A designed minibinder for the TcrX response regulator protein

The target is the putative transcriptional regulatory protein TcrX from Planctomycetes bacterium Pla133.

Target sequence: MLCSSGKEAPSASLEEIAMNAESDGGLGLIFVVDDEPMICELAVMALGRKGYQVEVASSVPEALERFKLLSSRLAAVIVDKNLPGSNGIDLIDTFRLTVPDLPALLISGELMTGDGSFTGPTAVVGKPFRLEELSATLAEVIARRGR

Starting binder sequence: SYYIFYDSIKRYLEELKKKSKNEKRFKKDFEDLMDVLEDFYKRRGLTEEFEDFYRRLYKKLFN

Co-folded model of the target and the binder:
């Protein structure tokens, strides 16, 4: 049990491939679910500037339908906690039936009780949020995938 | 849709102002948002519209 396999990561070639893909604005695909059009627009503009691709949905039925098409390509989801007739936490749980380790950023206008037992990498951002807070928290939760 | 959401952005910034620790921090947050919107409008050939949008918001929020 004391032998480490000593398998070094390949010399930076995977990292170089990822960097080349990102030269076309490919930090990954983000799926944003919020019924407030301004929030969706801000996310598209701000995250697009950072190099993400962004898809949006404004309702739970739309989100479920679009998720079927997007799920294999998603780097993360951003979901408003309060959606008409629904709870954004439940939506994240539903997405994770298909993608168990999907990074998720929950947007909330309420004080969060915070430390719930989420089944995958999860972060919370309060409304109103600063754009840097959104992008930095998103990057942090994505980095936690697989941990 | 992108063209006319002045009231939504204004309300968002008003709420952010209420939560800001001081006016200097809020001004930074305002300018960060304006930089994102400026880039977006300029790519669509709407520079004059953005400049009017900026001027009106600035007047409302920093008057």
């Amino acid at each position: 049990m004391l032998c480490s396999s000593g398998k070094e990561a390949p010399s930076a070639s995977l990292e170089e491939i990822a960097m080349n893909a990102e030269s076309d604005g490919g930090l990954g695909l983000i799926f944003v679910v919020d019924d407030e059009p301004m929030i969706c627009e801000l996310a598209v503009m701000a995250l697009g500037r950072k190099g993400y691709q962004v898809e949006v949905a404004s309702s739970v039925p739309e989100a479920l339908e679009r998720f079927k098409l997007l799920s294999s390509r998603l780097a993360a989801v951003i979901v408003d906690k309060n959606l008409p007739g629904s709870n954004g936490i439940d939506l994240i749980d539903t997405f994770r039936l298909t993608v168990p380790d999907l990074p998720a950023l929950l947007i909330s206008g309420e004080l969060m009780t915070g430390d719930g037992s989420f089944t995958g990498p999860t972060a919370v951002v309060g409304k109103p949020f600063r754009l840097e807070e959104l992008s930095a928290t998103l990057a942090e939760v994505i980095a936690r995938r697989g941990r | 849709s992108y063209y006319i959401f002045y009231d939504s952005i204004k309300r968002y910034l008003e709420e952010l102002k209420k939560k800001s620790k001081n006016e200097k921090r809020f001004k930074k947050d305002f300018e960060d948002l304006m930089d994102v919107l400026e880039d977006f409008y300029k790519r669509r050939g709407l520079t004059e519209e953005f400049e009017d949008f900026y001027r009106r918001l600035y007047k409302k929020l920093f008057n």

Every structure and every outcome below is computed from modelled interfaces; none has been measured in an experiment.

Problem: The first trial makes two replacements in the binder, Y12F in helix 1 and F40Y in helix 2. Tyr12 lies against target residues Met38, Leu42 and Pro128, and its side chain hydrogen-bonds to the backbone of Phe129. Phe40 rests on target Met45. Does moving a hydroxyl from one site to the other pay?

Solution: The pair comes out ahead in the prediction and becomes the reference. Phe12 gives up the hydrogen bond but now also touches Ile39 and the Phe129 side of the site, while Tyr40 keeps Met45. A likely reason is that a wholly apolar ring suits these greasy neighbors, though the trial cannot separate the two replacements.

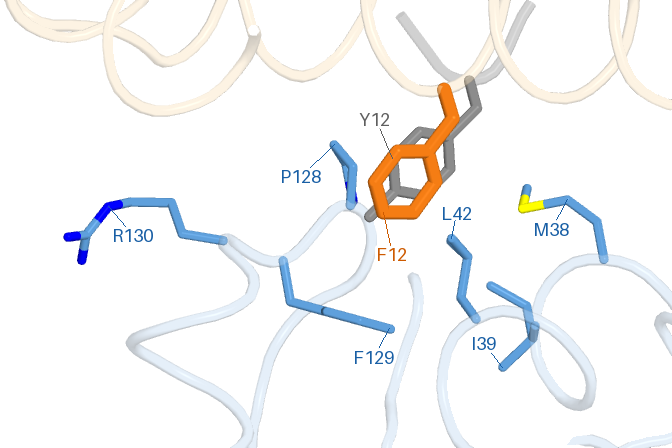
Y12F, with the old side chain in gray, the new one in orange and target residues including Met38, Ile39, Pro128 and Phe129 in blue. Dashes in these pictures mark polar contacts in a single prediction; a bond that most other predictions lack is treated as absent in the text.

Problem: What if the tyrosine returns, alongside two smaller polar side chains? The trial combines F12Y and E15T in helix 1 with D29S in helix 2. In the reference, Phe12 covers Met38, Ile39, Leu42, Pro128 and Phe129 of the target, Glu15 touches Pro128, and Asp29 forms a salt bridge with Arg130.

Solution: This is expected to hurt badly, and the reference stays. Tyr12 recovers its hydrogen bond to the Phe129 backbone but keeps only Met38 and Pro128 as packing partners. Thr15 still meets Pro128, and Ser29 offers Arg130 a hydrogen bond in place of the salt bridge. Losing a negative charge beside an arginine probably contributes, but the three effects are tangled.

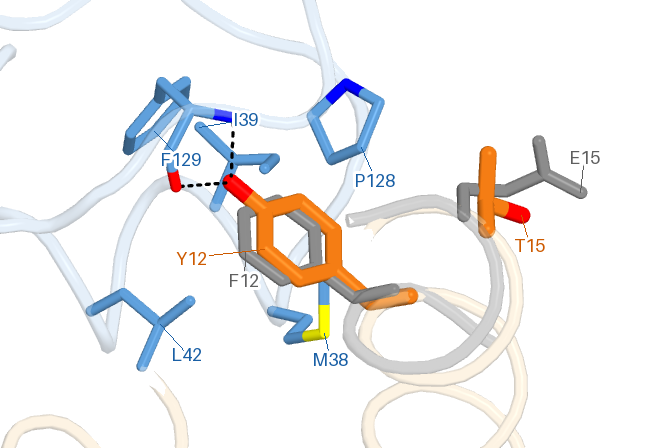
F12Y and E15T, shown with target residues Met38, Ile39, Leu42, Pro128 and Phe129.

Problem: Now consider S8Q in helix 1 and R25Q in helix 2. Ser8 sits against target Met38. Arg25 lies close to target Arg130, positive beside positive. Would two glutamines do better?

Solution: The trial comes out ahead, and both replacements enter the reference. Gln8 keeps Met38, and Gln25 makes only slight contact with Arg130, while the binder's Ile9 loses Leu42. Relief from the like charges at position 25 is a plausible reason, but S8Q may share the credit.

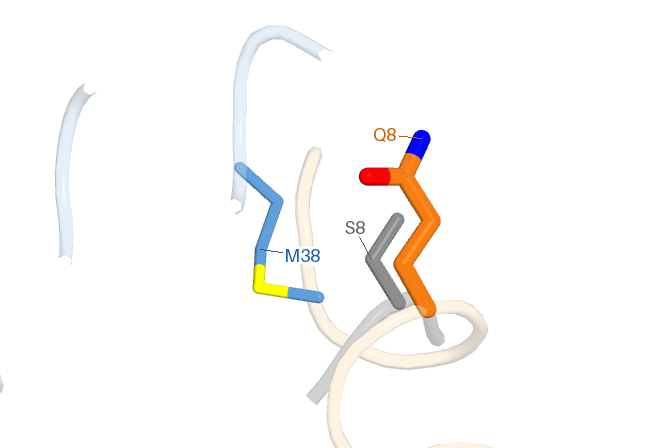
S8Q beside target residue Met38.

Problem: Can a greasier surface help? Here K19I in helix 1 joins D32E and L37Y in helix 2. Lys19 hydrogen-bonds to the backbone of target Pro128 and packs against that residue; Asp32 sits near Glu132, a like charge; Leu37 only grazes Leu42.

Solution: The trial falls far behind in the prediction, and the reference is kept. The model gives no trustworthy placement of this variant on the target, so its new contacts cannot be read. Isoleucine cannot supply the lysine's side-chain hydrogen bond, which may matter, but no single replacement can be blamed.

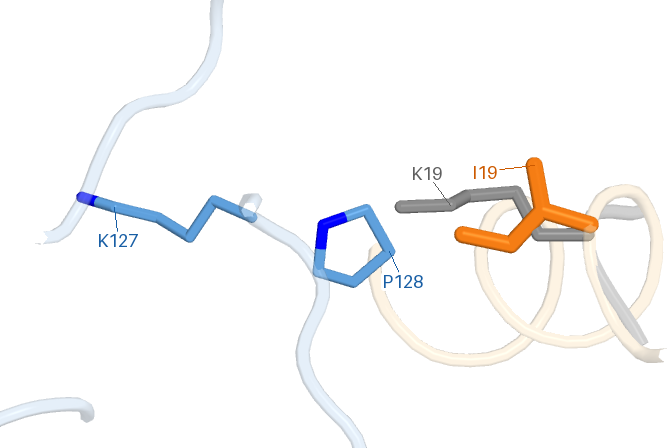
K19I, laid onto the earlier design's pose, near target residues Lys127 and Pro128.

Problem: Next come F5L in the loop before helix 1, and I9L and K19M in helix 1. Phe5 touches target Pro37, Met38 and Glu41, Ile9 touches Met38, and Lys19 holds the Pro128 backbone. Are other apolar side chains good enough?

Solution: Apparently not: the prediction drops far below the reference, which stands. Again the binder has no dependable placement. Leucine lacks the aromatic ring of Phe5, and methionine lacks the charge and hydrogen bond of Lys19; either loss could contribute.

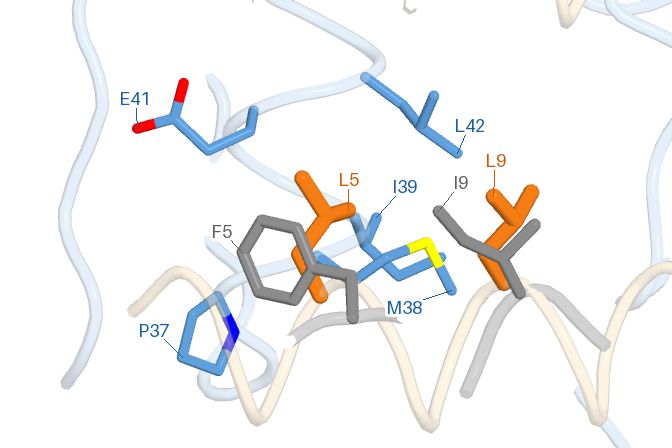
F5L and I9L, laid onto the earlier design's pose, near target residues Pro37, Met38 and Glu41.

Problem: K19M is tried again, this time with D29E in helix 2. Lys19 has the same Pro128 contacts as before. Asp29 pairs with Arg130 but also sits near the like charge of Glu132. Does a longer acid do the same job?

Solution: The trial comes out far behind, and the reference holds. Met19 still packs against Pro128, without the hydrogen bond, and Glu29 keeps its salt bridge with Arg130. The lost hydrogen bond is the clearest change, yet the contacts do not fully explain so large a drop.

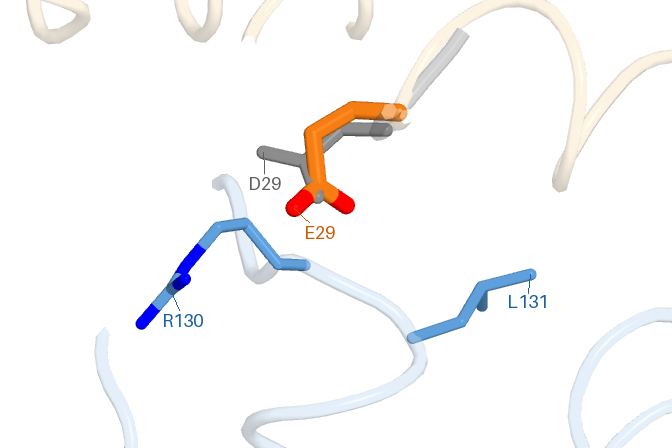
D29E beside target residues Arg130 and Leu131.

Problem: What does the ring at position 12 contribute? F12L in helix 1 comes with Y40F in helix 2. Phe12 covers Met38, Ile39, Pro128 and Phe129 of the target; Tyr40 touches Glu41 and Met45.

Solution: A large loss is predicted, and the reference remains. No reliable arrangement of the complex emerges. Leucine is apolar but smaller and not aromatic, so it may fill this site poorly, although Y40F could also play a part.

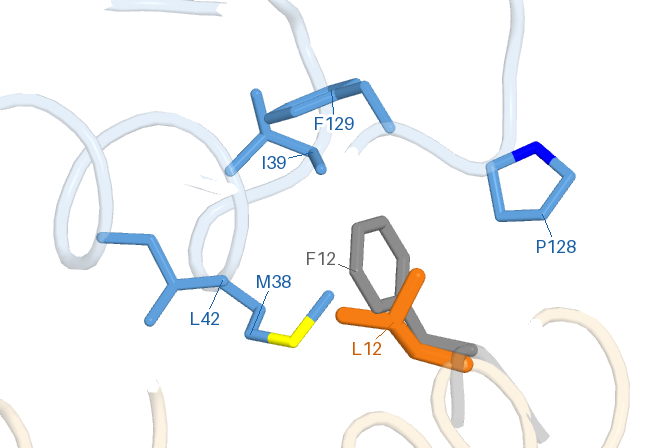
F12L near target residues Met38, Ile39, Leu42, Pro128 and Phe129.

Problem: Two helix 2 positions change together in D29E and L37K. Asp29 has its salt bridge with Arg130, and Leu37 barely reaches Leu42. Can a lysine at 37 find a partner on the target?

Solution: It does, yet the trial is expected to hurt severely, and the reference is unchanged. Lys37 gains a salt bridge with Glu41 and touches Met45, but the whole binder shifts, and Glu29 touches Arg130 without the salt bridge. One new ion pair seems not to compensate for that rearrangement.

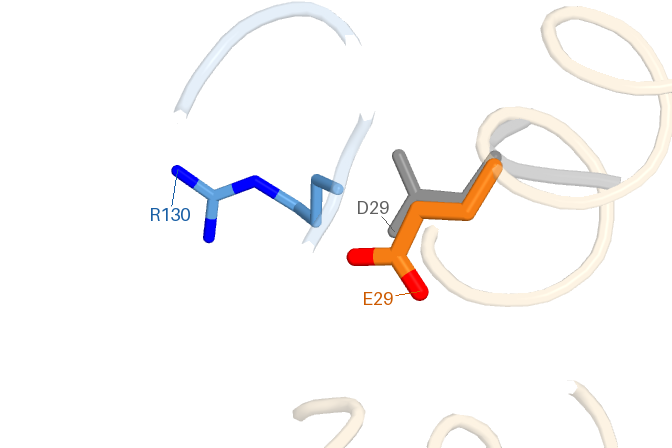
D29E beside target residue Arg130, with the old binder laid onto the new pose.

Problem: K28A and D32F, both in helix 2, come next. Lys28 forms a salt bridge with target Glu132, while Asp32 sits near that same glutamate as a like charge. Is it worth trading both charges for apolar side chains?

Solution: The prediction puts this far behind, so the reference survives. Phe32 finds Leu131, but Ala28 has no steady contact. Losing the attraction between Lys28 and Glu132 is a likely cost, though the two replacements are not separated.

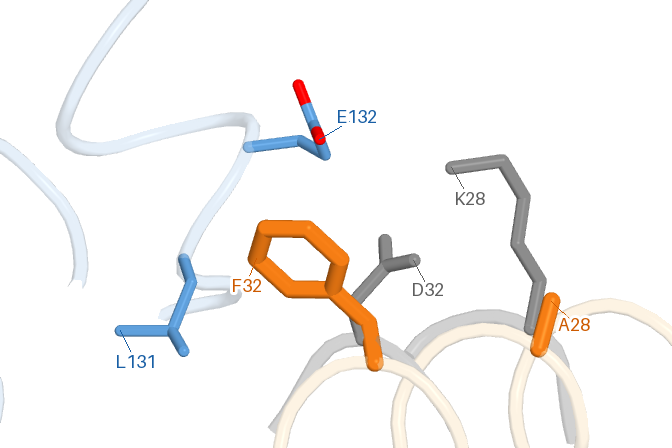
K28A and D32F near target residues Leu131 and Glu132.

Problem: How about F12Y and L16F in helix 1 with L33D in helix 2? Phe12 has its usual apolar neighbors, Leu16 touches Pro128, and Leu33 packs against Leu42.

Solution: This variant falls far short of the reference, which is kept, and its placement on the target is unresolved. A negative charge at position 33, which had faced a leucine, is a plausible problem, but the other two replacements may add to it.

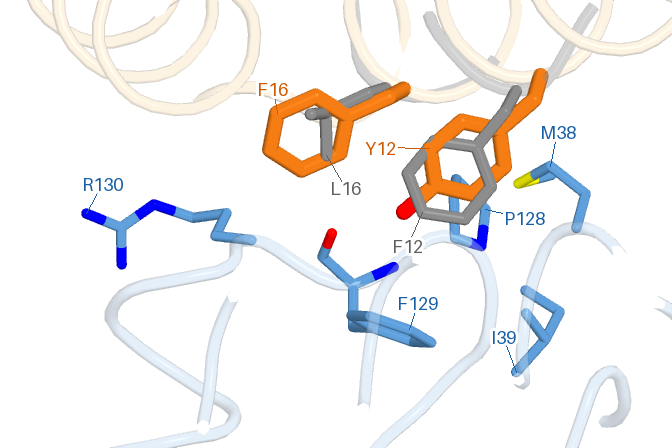
F12Y and L16F, laid onto the earlier design's pose, near target residues Met38, Ile39, Pro128 and Phe129.

Problem: Does a milder version fare better? F12Y is now paired only with L33N, so position 33 becomes polar but uncharged. The old residues touch what they did in the previous trial.

Solution: The computed result is still far behind, and the reference stays. Tyr12 regains the hydrogen bond to the Phe129 backbone but loses Ile39, and Asn33 leans on Leu131 instead of Leu42. A polar side chain among leucines is probably a poor match.

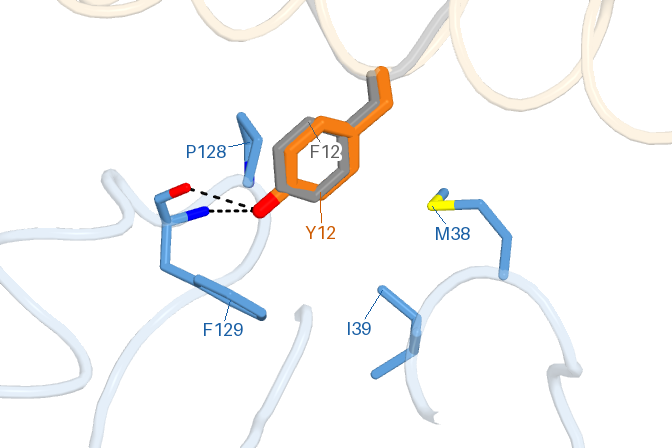
F12Y near target residues Met38, Ile39, Pro128 and Phe129.

Problem: L16F in helix 1 returns with D29Q in helix 2. Leu16 packs on Pro128, and Asp29 has its salt bridge with Arg130. Can a larger ring and a neutral amide take over?

Solution: The trial is expected to hurt greatly, and it leaves no confident complex to inspect. The reference is retained. Glutamine has no charge to pair with Arg130, one possible reason; the bulk of Phe16 may be another.

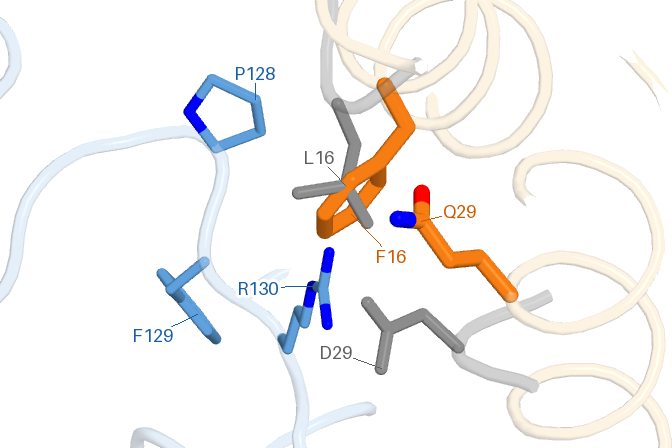
L16F and D29Q near target residues Pro128, Phe129 and Arg130.

Problem: Consider I4L in the loop, with L33I and R44H in helix 2. Ile4 and Arg44 have no steady contact with the target, while Leu33 packs on Leu42. Can so modest a set matter?

Solution: It comes out ahead, and all three replacements join the reference. Leu4 and His44 still touch nothing steadily. Ile33 meets Leu131 rather than Leu42, and the binder's Val36 gains Arg49. Position 33 stays apolar, which fits its neighbors, but the contacts do not show why isoleucine should be better.

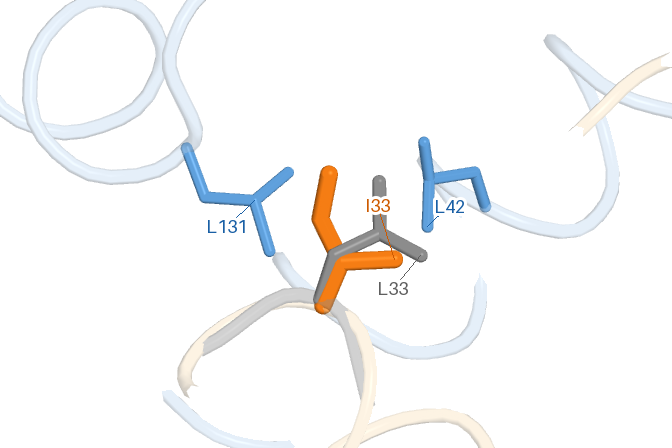
L33I near target residues Leu42 and Leu131.

Problem: Three more helix 2 replacements follow: D32E, D35S and R43L. Asp32 barely meets Leu131, Asp35 barely meets Arg49, and Arg43 has no steady contact. Will new contacts here bring a gain?

Solution: The prediction is about level, so the reference is not replaced. Glu32 packs on Leu131, and Ser35 hydrogen-bonds to Arg49 through both backbone and side chain. Elsewhere, though, Phe12 loses Leu42 and Gln25 loses Arg130, so gains and losses may roughly cancel.

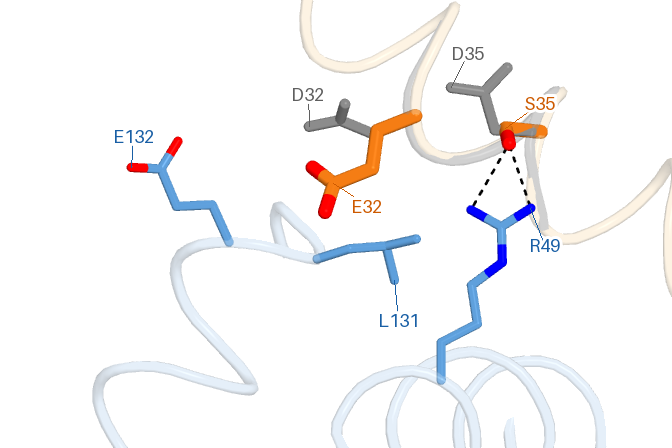
D32E and D35S near target residues Arg49, Leu131 and Glu132.

Problem: What happens if F12Y in helix 1 and I33L in helix 2 undo two earlier replacements? Phe12 spans Met38, Ile39, Leu42, Pro128 and Phe129; Ile33 touches Leu131.

Solution: The trial comes out behind, and the reference stands. Leu33 touches both Leu42 and Leu131, yet Tyr12 keeps only Met38, Pro128 and its hydrogen bond to the Phe129 backbone. The smaller apolar contact at position 12 is a likely reason.

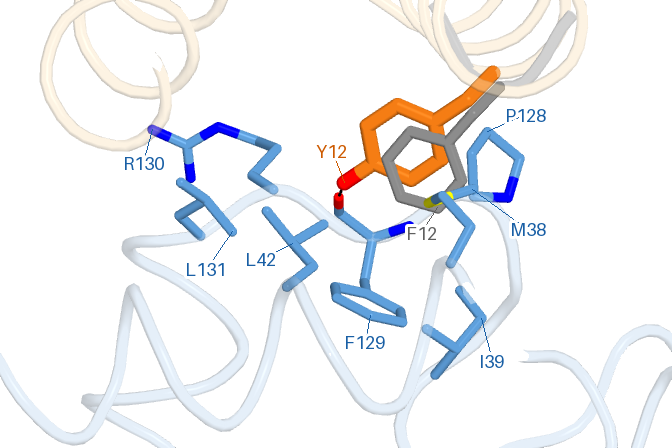
F12Y near target residues including Met38, Ile39, Leu42, Pro128 and Phe129.

Problem: K10L in helix 1 joins D32E and Y40A in helix 2. Lys10 has no steady contact, Asp32 only brushes Leu131, and Tyr40 packs on Met45. How much does that last ring matter?

Solution: The variant is expected to hurt, and the reference remains. Leu10 still touches nothing steadily, Glu32 reaches Leu131, and Ala40 barely meets Met45. The small alanine leaves Met45 less covered, the likeliest cost visible.

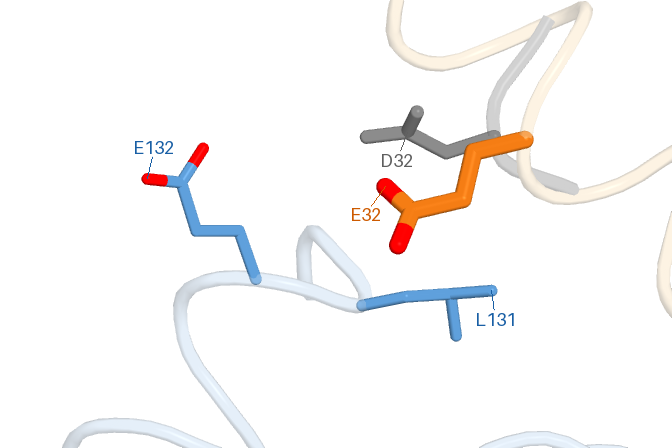
D32E near target residues Leu131 and Glu132.

Problem: Finally, F5M in the loop is combined with Q25D and D29Y in helix 2. Phe5 touches Pro37, Met38 and Glu41; Gln25 and Asp29 both pack on Arg130, and Asp29 adds a salt bridge. Could an acid at 25 stand in for the one at 29?

Solution: The prediction falls far behind, and the reference is kept. The binder shifts, Met5 retains only Glu41, Asp25 has no steady contact, and Tyr29 touches Arg130 without a salt bridge. The lost ion pair and ring contacts probably both cost something.

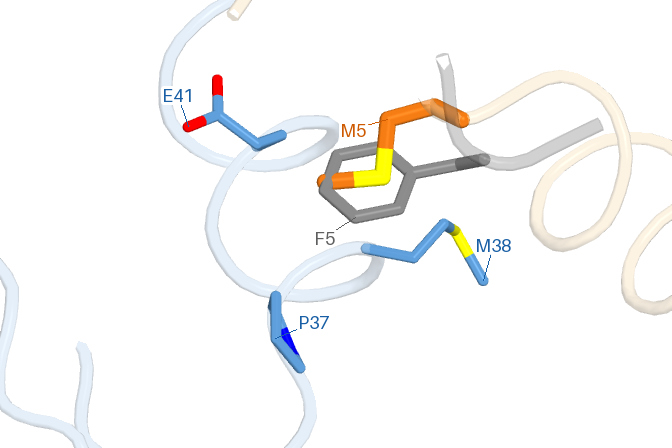
F5M near target residues Pro37, Met38 and Glu41.

The best design overall is therefore the reference set by the I4L, L33I and R44H trial, which also carries Y12F, F40Y, S8Q and R25Q. It is predicted to be far ahead of the start.

Final binder sequence: SYYLFYDQIKRFLEELKKKSKNEKQFKKDFEDIMDVLEDYYKRHGLTEEFEDFYRRLYKKLFN

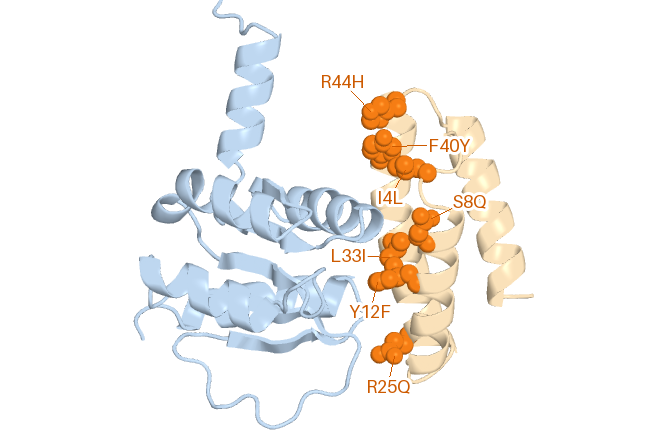
The whole final complex, with the target in pale blue, the binder in pale orange and the side chains that differ from the start as orange spheres.

What does this target want from a binder? The predictions favor an apolar, aromatic side chain at position 12, against Met38, Ile39, Leu42, Pro128 and Phe129: every trial with tyrosine or leucine there falls behind the phenylalanine reference, though always with other replacements. They also favor phenylalanine at 5, leucine at 16, an apolar residue at 33, and a ring at 40 over Met45. Charge matters at the edges. Lysine at 19 for the Pro128 backbone, lysine at 28 for Glu132 and aspartate at 29 for Arg130 all look worth keeping, and even glutamate at 29 does poorly in its two combinations. What to avoid is a positive charge at 25 near Arg130, polar or acidic residues at 33, and new contacts bought by shifting the binder. Position 32 seems more forgiving of glutamate, at least in one combination. Since the replacements came in groups, each of these lessons is a lead to test singly.